Client: My target is a bacterial YbaK/aminoacyl-tRNA synthetase-associated domain-containing protein: MQKIYDTLVQLHIPYQEHTHPAIFTSAEAAKYFEHIPGAHVKNLFLRNRNGNQHYLAVVLDHKKVDLKQLAKSLNESQLGFASPERLMKYLNVTPGSVSALGLIFDTAHHVNVLVDQDCAQYGSINLHPNDNTKTLTVGWSDFKKYLDWCGNPTRDIVFDARN

My starting design is an 84-residue minibinder: QSILEEAKIVLAYFEEYLEESGNDDDELEFQLEQLREAIEELEEAIENGDEALIFYYEMMLEMLIELFFDYAEEQEEAERRRRR

This is the structural model for those sequences.
């Protein structure tokens, strides 16, 4: 966790920190975050069928994610969910706190990042610093700078809200 | 009705479907194993009161159930086209 904050400082990325109870449902999230601007996202940690490729999908929280269509767009036969053990190994995070800010712990750049291109329209994005009691608001261009610094393969993806 | 109970109904339906059909749908078998594992892990997380794991596996079950409903709808549509 401290490494995430140290990296933001090192990169001169301003952030606003919000402290709240641990959030475990969409209803709780809506209640605590309705007044906070910026993109509100869910972070899905996925793997391909044989477990040799991992994906972190950063998607607007109101969208449904069609795993079949996503697999096809990635030229994968199937996608499944990564285990809690793999979450800790690659992102240094427990299931309730999954976030792209944890990519700094993936020093081998094993995780492929998939970013919902519609997040850009909000100007900023809200992410956990691997701690489900805190949310950091970061400007969109600064978030992209953070991702570039992490060095993971990154793709902007169209996630169709009509799914 | 809880997401866990719905997931168990879906699991039972598709396990029977695969057994009767000869179990040659590799995609369906992979996702069914994901569903079975998620049900087991959610039950354990509930017993242990582990709210983070409950959240994780409930989200996983929601997405898996939707995938299975889409599969069932595709099979019904294909069957309707064959009858015409």
């Amino acid at each position: 966790m401290q490494k995430i904050y140290d990296t933001l400082v090192q990169l001169h990325i301003p952030y606003q920190e919000h402290t709240h109870p641990a959030i475990f449902t969409s209803a709780e999230a809506a209640k605590y975050f309705e007044h906070i601007p910026g993109a509100h996202v869910k972070n899905l940690f996925l793997r391909n069928r044989n477990g040799n490729q991992h994906y972190l999908a950063v998607v607007l929280d109101h969208k449904k994610v069609d795993l079949k269509q996503l697999a096809k767009s990635l030229n994968e036969s199937q996608l499944g969910f990564a285990s809690p053990e793999r979450l800790m190994k690659y992102l240094n995070v427990t299931p309730g706190s999954v976030s792209a800010l944890g990519l700094i712990f993936d020093t081998a750049h094993h995780v492929n990042v998939l970013v919902d291109q519609d997040c850009a329209q909000y100007g900023s994005i809200n992410l956990h610093p691997n701690d489900n009691t805190k949310t950091l608001t970061v400007g969109w261009s600064d978030f992209k700078k953070y991702l570039d610094w992490c060095g993971n393969p990154t793709r902007d993806i169209v996630f169709d809200a009509r799914n | 009705q809880s997401i866990l109970e719905e997931a168990k109904i879906v699991l039972a339906y598709f396990e029977e479907y695969l057994e009767e059909s000869g179990n040659d749908d590799d995609e369906l078998e992979f996702q069914l194993e994901q569903l079975r594992e998620a049900i087991e892990e959610l039950e354990e997380a509930i017993e242990n009161g582990d709210e983070a794991l409950i959240f994780y596996y409930e989200m996983m079950l929601e997405m898996l159930i939707e995938l299975f409903f889409d599969y069932a709808e595709e099979q019904e549509e294909a069957e309707r086209r064959r009858r015409r």

Where do they meet?

Consultant: All structures and outcomes here are computed predictions, not laboratory measurements. The binder's third helix covers the target's hydrophobic Leu44, Leu67 and Phe81, reaching Phe24, Pro84, Leu87 and Pro95. Its second helix runs beside target residues Gln78 to Phe81.

Client: The first trial is D26E, Q31F, F55I and Y56T. Binder Asp26 grazes target Arg49, Gln31 hydrogen-bonds to Leu79's backbone, and Phe55 touches Phe24. Binder Tyr56 bonds to Ala82's backbone and rests against Pro84, Leu87 and Pro95. Should I worry about binding?

Consultant: Yes, it is predicted to worsen greatly, so the starting design stays. No reliable pose emerges. Threonine may be too small to replace the tyrosine ring, though any of the replacements could contribute.

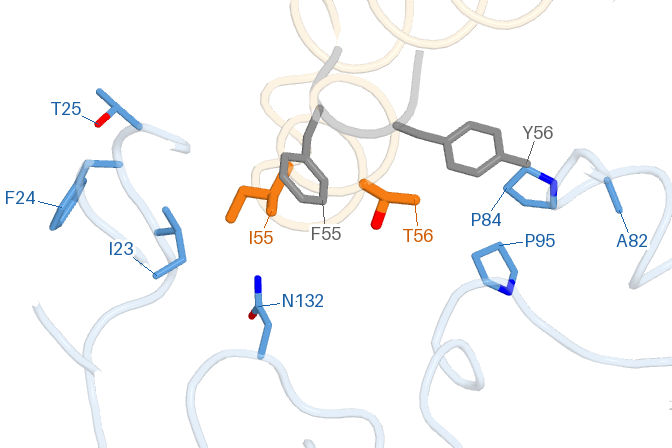
Y56T and F55I near target Phe24, Ala82, Pro84 and Pro95, with old side chains gray, new ones orange and target residues blue. The close-ups each come from a single predicted structure, whose polar contacts are dashed; the description keeps to bonds found in a majority of the models.

Client: Next come E27L, Q34F, E51V and L53Y. Binder Glu27 and Gln34 hydrogen-bond to target Gln78 and Phe81 respectively, while Glu51 touches Phe24, and Leu53 meets Pro84 and Pro95. How does this variant fare?

Consultant: It fares worse in the prediction and is set aside. Its placement is uncertain, but phenylalanine cannot make Gln34's side-chain hydrogen bond, which is one possible cost.

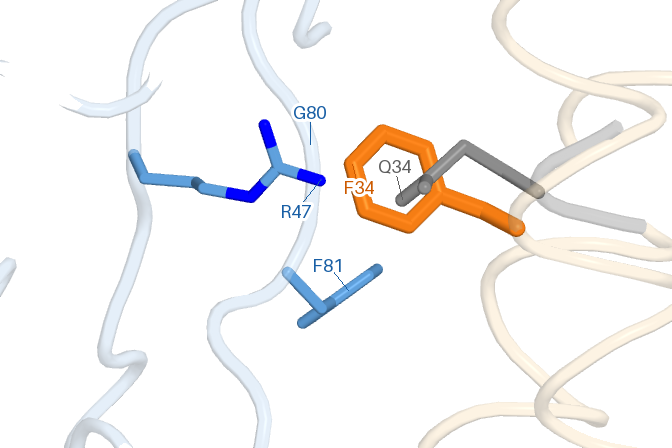
Q34F beside target Arg47, Gly80 and Phe81.

Client: Take E27H, E51Q, F55A and E66D. Binder Glu27 meets target Gln78, Glu51 and Phe55 meet Phe24, and Glu66 hardly reaches Lys64. Is this variant worse?

Consultant: No, it is predicted to be about equivalent, and isn't adopted. His27 loses the hydrogen bond but stays against Gln78, and Asp66 leans on Lys64. Gln51 and Ala55 still touch Phe24, suggesting that position 55 needs no ring.

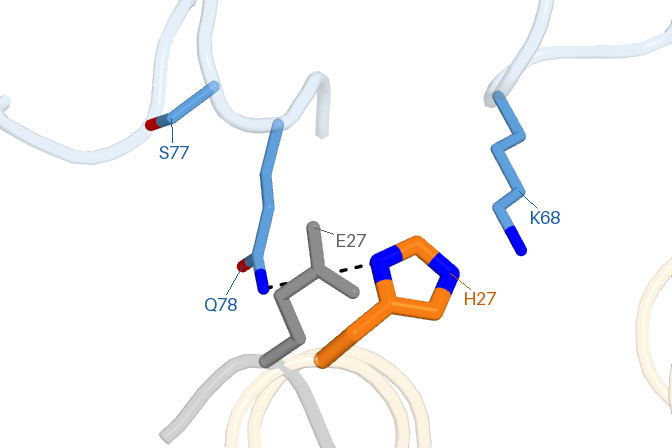
E27H beside target Lys68, Ser77 and Gln78.

Client: I'm tempted to drop Q31A with E66D. Binder Gln31 bonds to target Leu79's backbone, and Glu66 skims Lys64. Would I miss a better binder?

Consultant: Yes, keep it; predicted binding improves, making this the best design so far. Ala31 only brushes target Gln78, and Asp66 brushes Lys64 and Arg162. However, binder Leu67 now meets target Lys68, and binder Asp70 forms a salt bridge with Arg162, so the benefit may be indirect.

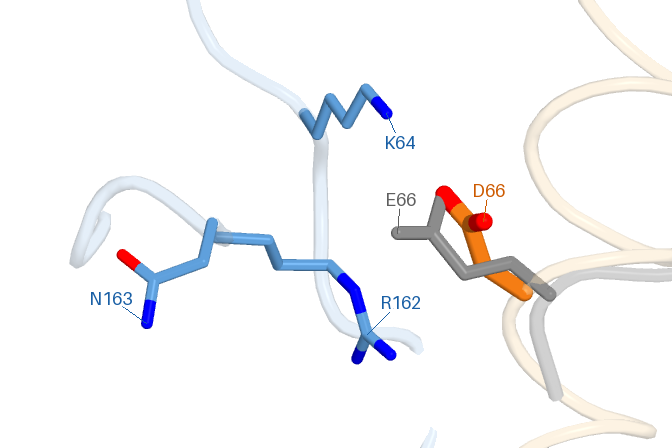
E66D near target Lys64, Arg162 and Asn163.

Client: Now F55A and Y56F. Binder Phe55 touches target Phe24 and Thr25, while Tyr56 currently rests on Pro95. Should I fear for binding?

Consultant: No, the pair is expected to enhance it, and both carry forward. Ala55 retains Phe24, and Phe56 nestles among Pro84, Leu87 and Pro95. That nonpolar patch plausibly prefers a ring without a hydroxyl, although this trial doesn't separate the two replacements.

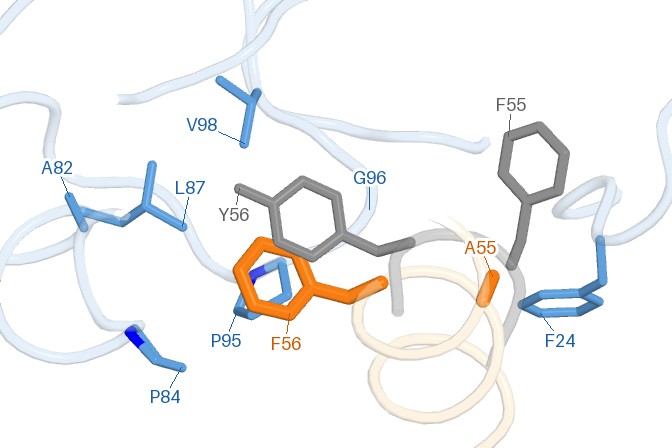
Y56F and F55A with target Phe24, Pro84, Leu87 and Pro95.

Client: M60Y replaces a binder methionine lying against target Phe81. How does it compare with the best design so far?

Consultant: It is predicted to fare far worse, so Met60 stays. There is no dependable pose to inspect, but a rigid, bulky tyrosine probably cannot fit where flexible methionine does.

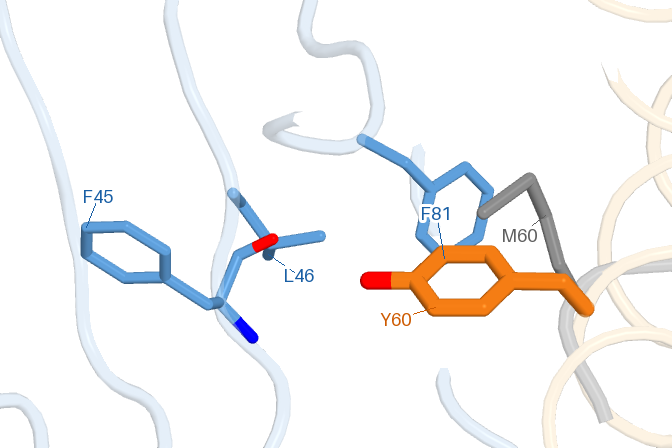
M60Y laid onto the earlier design's pose, near target Phe45, Leu46 and Phe81.

Client: Consider D26P, M59L, M60I and D70I. Binder Asp26's backbone bonds to target Arg49, Met59 touches Leu44, Met60 touches Phe81, and Asp70 sits near target Asp66. Is this one worse?

Consultant: No, it is computed to be better, and all four are kept. Pro26, Leu59 and Ile60 preserve their predecessors' contacts, while Ile70 lies against target Asp66 and Arg162. Binder Glu73 gains a salt bridge to Arg162, though binder Leu67 leaves Lys68. Relieving repulsion between the aspartates may help, but the credit belongs to the group.

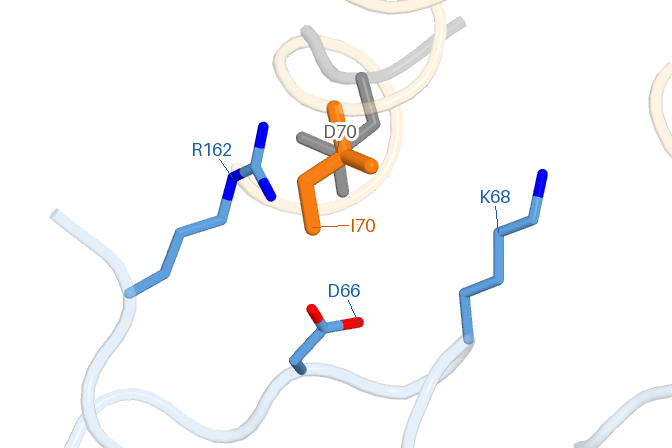
D70I beside target Asp66, Lys68 and Arg162.

Client: F56L and Y57L replace two binder rings, the first against target Pro84, Leu87 and Pro95, the second against Pro84. Would skipping them cost me a better binder?

Consultant: No, drop them; predicted binding falls sharply, and the binder can't be placed with confidence. Leucine is hydrophobic too, so the patch may need a broad aromatic face, which stacks well on proline.

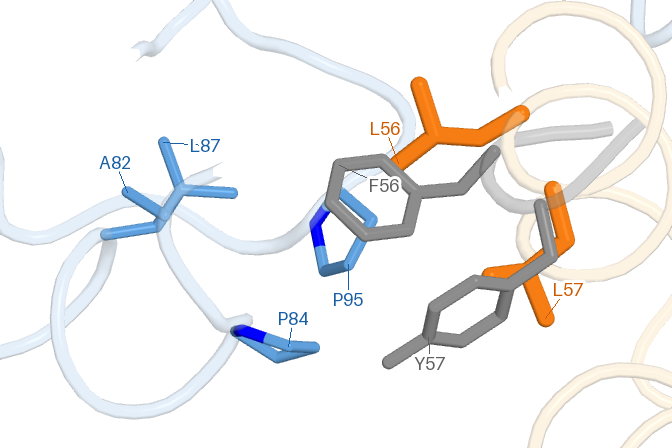
F56L and Y57L laid onto the earlier design's pose, near target Pro84, Leu87 and Pro95.

Client: M63V shortens a binder residue touching target Leu44, Val65, Leu67 and Phe81. Might that wreck binding?

Consultant: No, binding is predicted to improve, giving a new best design so far. Val63 gives up Val65 but keeps the others. Binder Gln34 gains contact with Gly80, and Glu73 loses its salt bridge. The gain belongs to this single replacement, perhaps because compact valine lets the helix settle more comfortably.

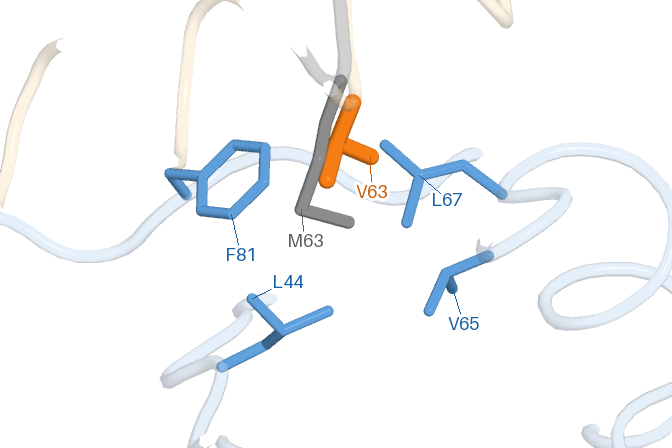
M63V among target Leu44, Val65, Leu67 and Phe81.

Client: L67N changes binder Leu67, which happens to touch the target's own Leu67. How does it fare?

Consultant: About equally, by prediction, so leucine stays. Asn67 keeps that contact and hydrogen-bonds to the backbones of target Val65 and Leu67. Those bonds may only repay the cost of taking an amide out of water.

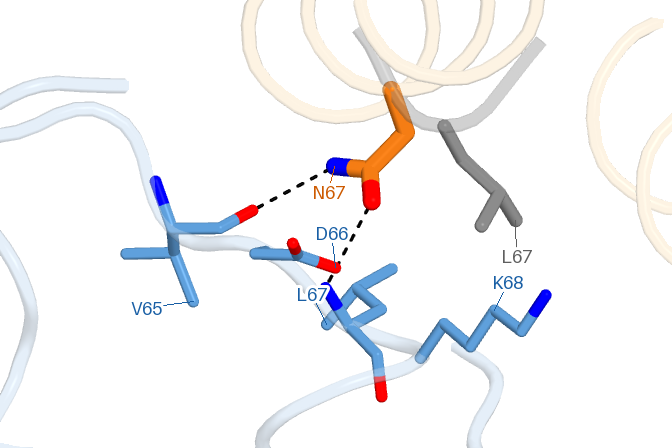
L67N beside target Val65, Asp66, Leu67 and Lys68.

Client: What about E27H with A52G? Binder Glu27 now has a salt bridge to target Lys68 besides meeting Gln78, and Ala52 touches Phe24. Is the variant worse?

Consultant: Yes, it is predicted to be worse and isn't kept. His27 touches Lys68 and Gln78 without the salt bridge, binder Glu74 loses its own bridge to Lys68, and Gly52 scarcely reaches Phe24. Lost charge pairing may matter: E27H appears tolerated in the starting design, where Glu27 has no such bridge. Glycine could contribute too.

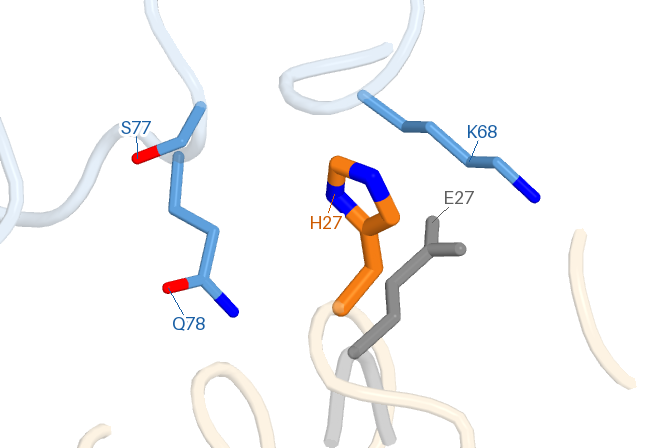
E27H near target Lys68, Ser77 and Gln78, with the old binder laid onto the new pose.

Client: I might drop F56K, L59F, D66N and Y71N. Binder Phe56 covers the target's proline patch, Leu59 touches Leu44, Asp66 touches Lys64, and Tyr71 grazes Lys68 and Gln78. Would I miss an improvement?

Consultant: No, drop them; modelled binding declines steeply, with no trustworthy pose. Putting charged lysine on a nonpolar patch is a likely cause, though it isn't isolated.

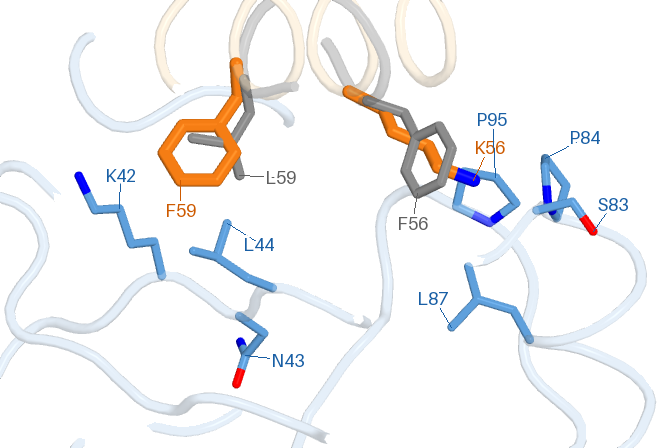
F56K and L59F laid onto the earlier design's pose, near target Leu44, Pro84, Leu87 and Pro95.

Client: Then L59F with E74Y. Binder Leu59 meets target Leu44, and Glu74 pairs with Lys68. Should I be worried?

Consultant: Yes, binding is predicted to be far worse, so neither stays. Phe59 touches target Lys42 and Leu44, while Tyr74 trades the salt bridge for a hydrogen bond to target Asp66. These contacts don't clearly explain so large a fall; crowding at 59 or the lost charge might.

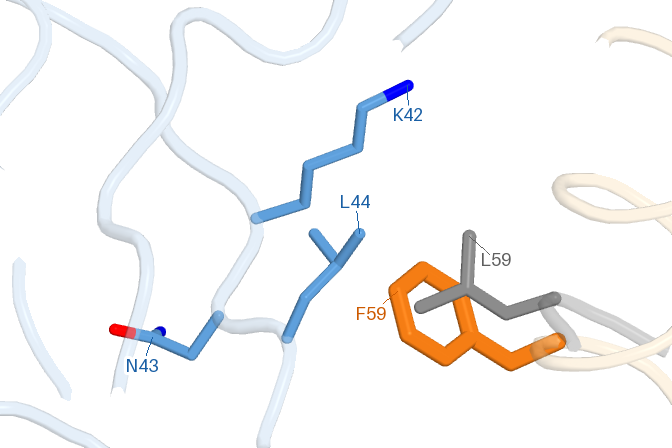
L59F beside target Lys42, Asn43 and Leu44.

Client: Now Q34N, L59V, I60T and V63T. Binder Gln34 bonds to target Phe81's backbone, while Leu59, Ile60 and Val63 together cover target Leu44, Leu67 and Phe81. How does this compare?

Consultant: It fares worse in the prediction and is left behind. Asn34 keeps the hydrogen bond and both threonines touch Phe81, but Val59 and Thr63 lose Leu44, and binder Phe56 loses Pro84. Shorter or more polar side chains probably cover this oily surface less well.

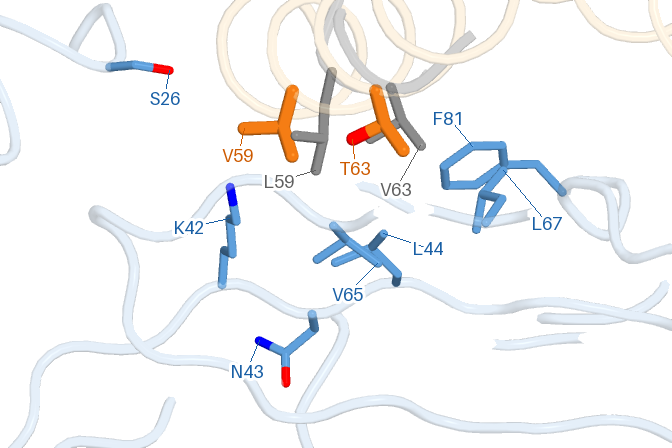
V63T and L59V near target Lys42, Leu44, Leu67 and Phe81.

Client: E51Q and A52G alter two binder residues touching target Phe24. Is that worse?

Consultant: No, it is predicted to be roughly equivalent, and the best design so far stands. Gln51 keeps Phe24, while Gly52 only skims it. This edge seems tolerant, which casts more suspicion on E27H in its earlier pairing with A52G.

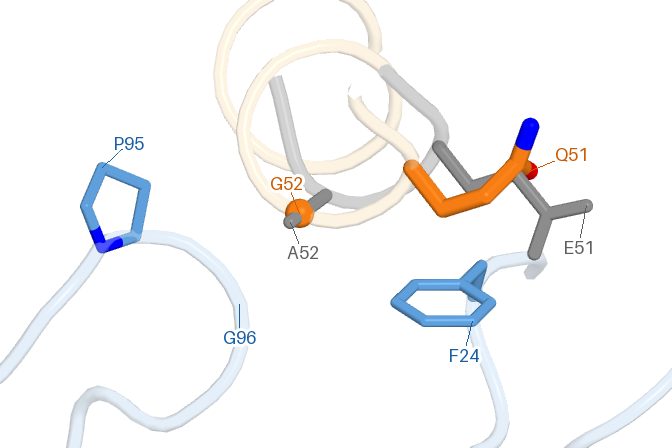
A52G and E51Q near target Phe24, Pro95 and Gly96.

Client: I'm inclined to omit L67N with E74D. Binder Leu67 touches target Leu67, and Glu74 pairs with Lys68. Would I lose a better binder?

Consultant: No, expected binding is about the same, so neither is adopted. Asn67 again bonds to the target backbone, and Asp74 pairs with Arg162 instead. One salt bridge may be standing in for the other.

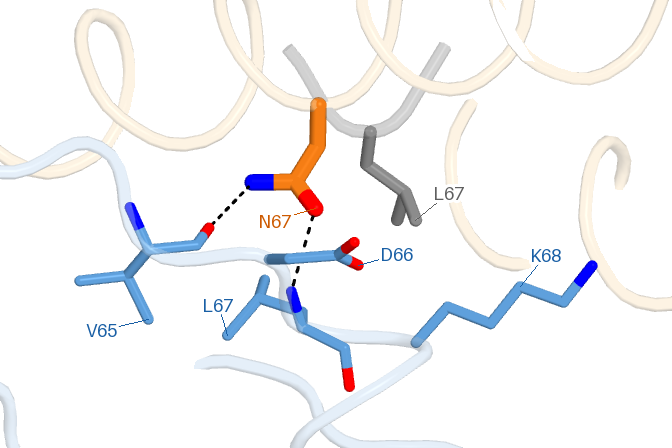
L67N with target Val65, Asp66, Leu67 and Lys68.

Client: Which design comes out best overall?

Consultant: The one carrying D26P, Q31A, F55A, Y56F, M59L, M60I, M63V, E66D and D70I: QSILEEAKIVLAYFEEYLEESGNDDPELEFALEQLREAIEELEEAIENGDEALIAFYELILEVLIDLFFIYAEEQEEAERRRRR

It is predicted to bind far better than the start, with a confidently modelled interface.

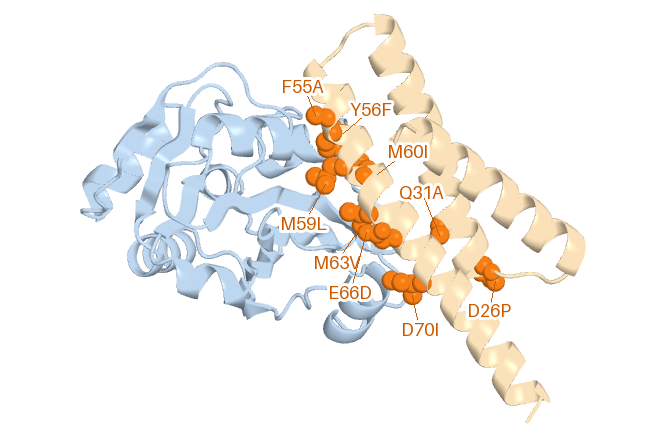
The final complex, with the target pale blue, the binder pale orange and side chains that differ from the start as orange spheres.

Client: So what does this target want from a binder?

Consultant: The predictions favor moderately sized aliphatic side chains at binder positions 59, 60 and 63, joining Leu64 over target Leu44, Leu67 and Phe81. They favor aromatic Phe56, beside Tyr57, at the target's Pro84, Leu87 and Pro95 patch. Around that core, the best design keeps an amide at 34 for Phe81's backbone, acids at 27 and 74 for Lys68, and an uncharged residue at 70 opposite target Asp66. Binder positions 51, 55 and 67 look more forgiving.

The predictions argue against tyrosine at 60. With less certainty, because those replacements come in groups, they also discourage a ring at 59, losing the ring at 56, and making the hydrophobic core more polar.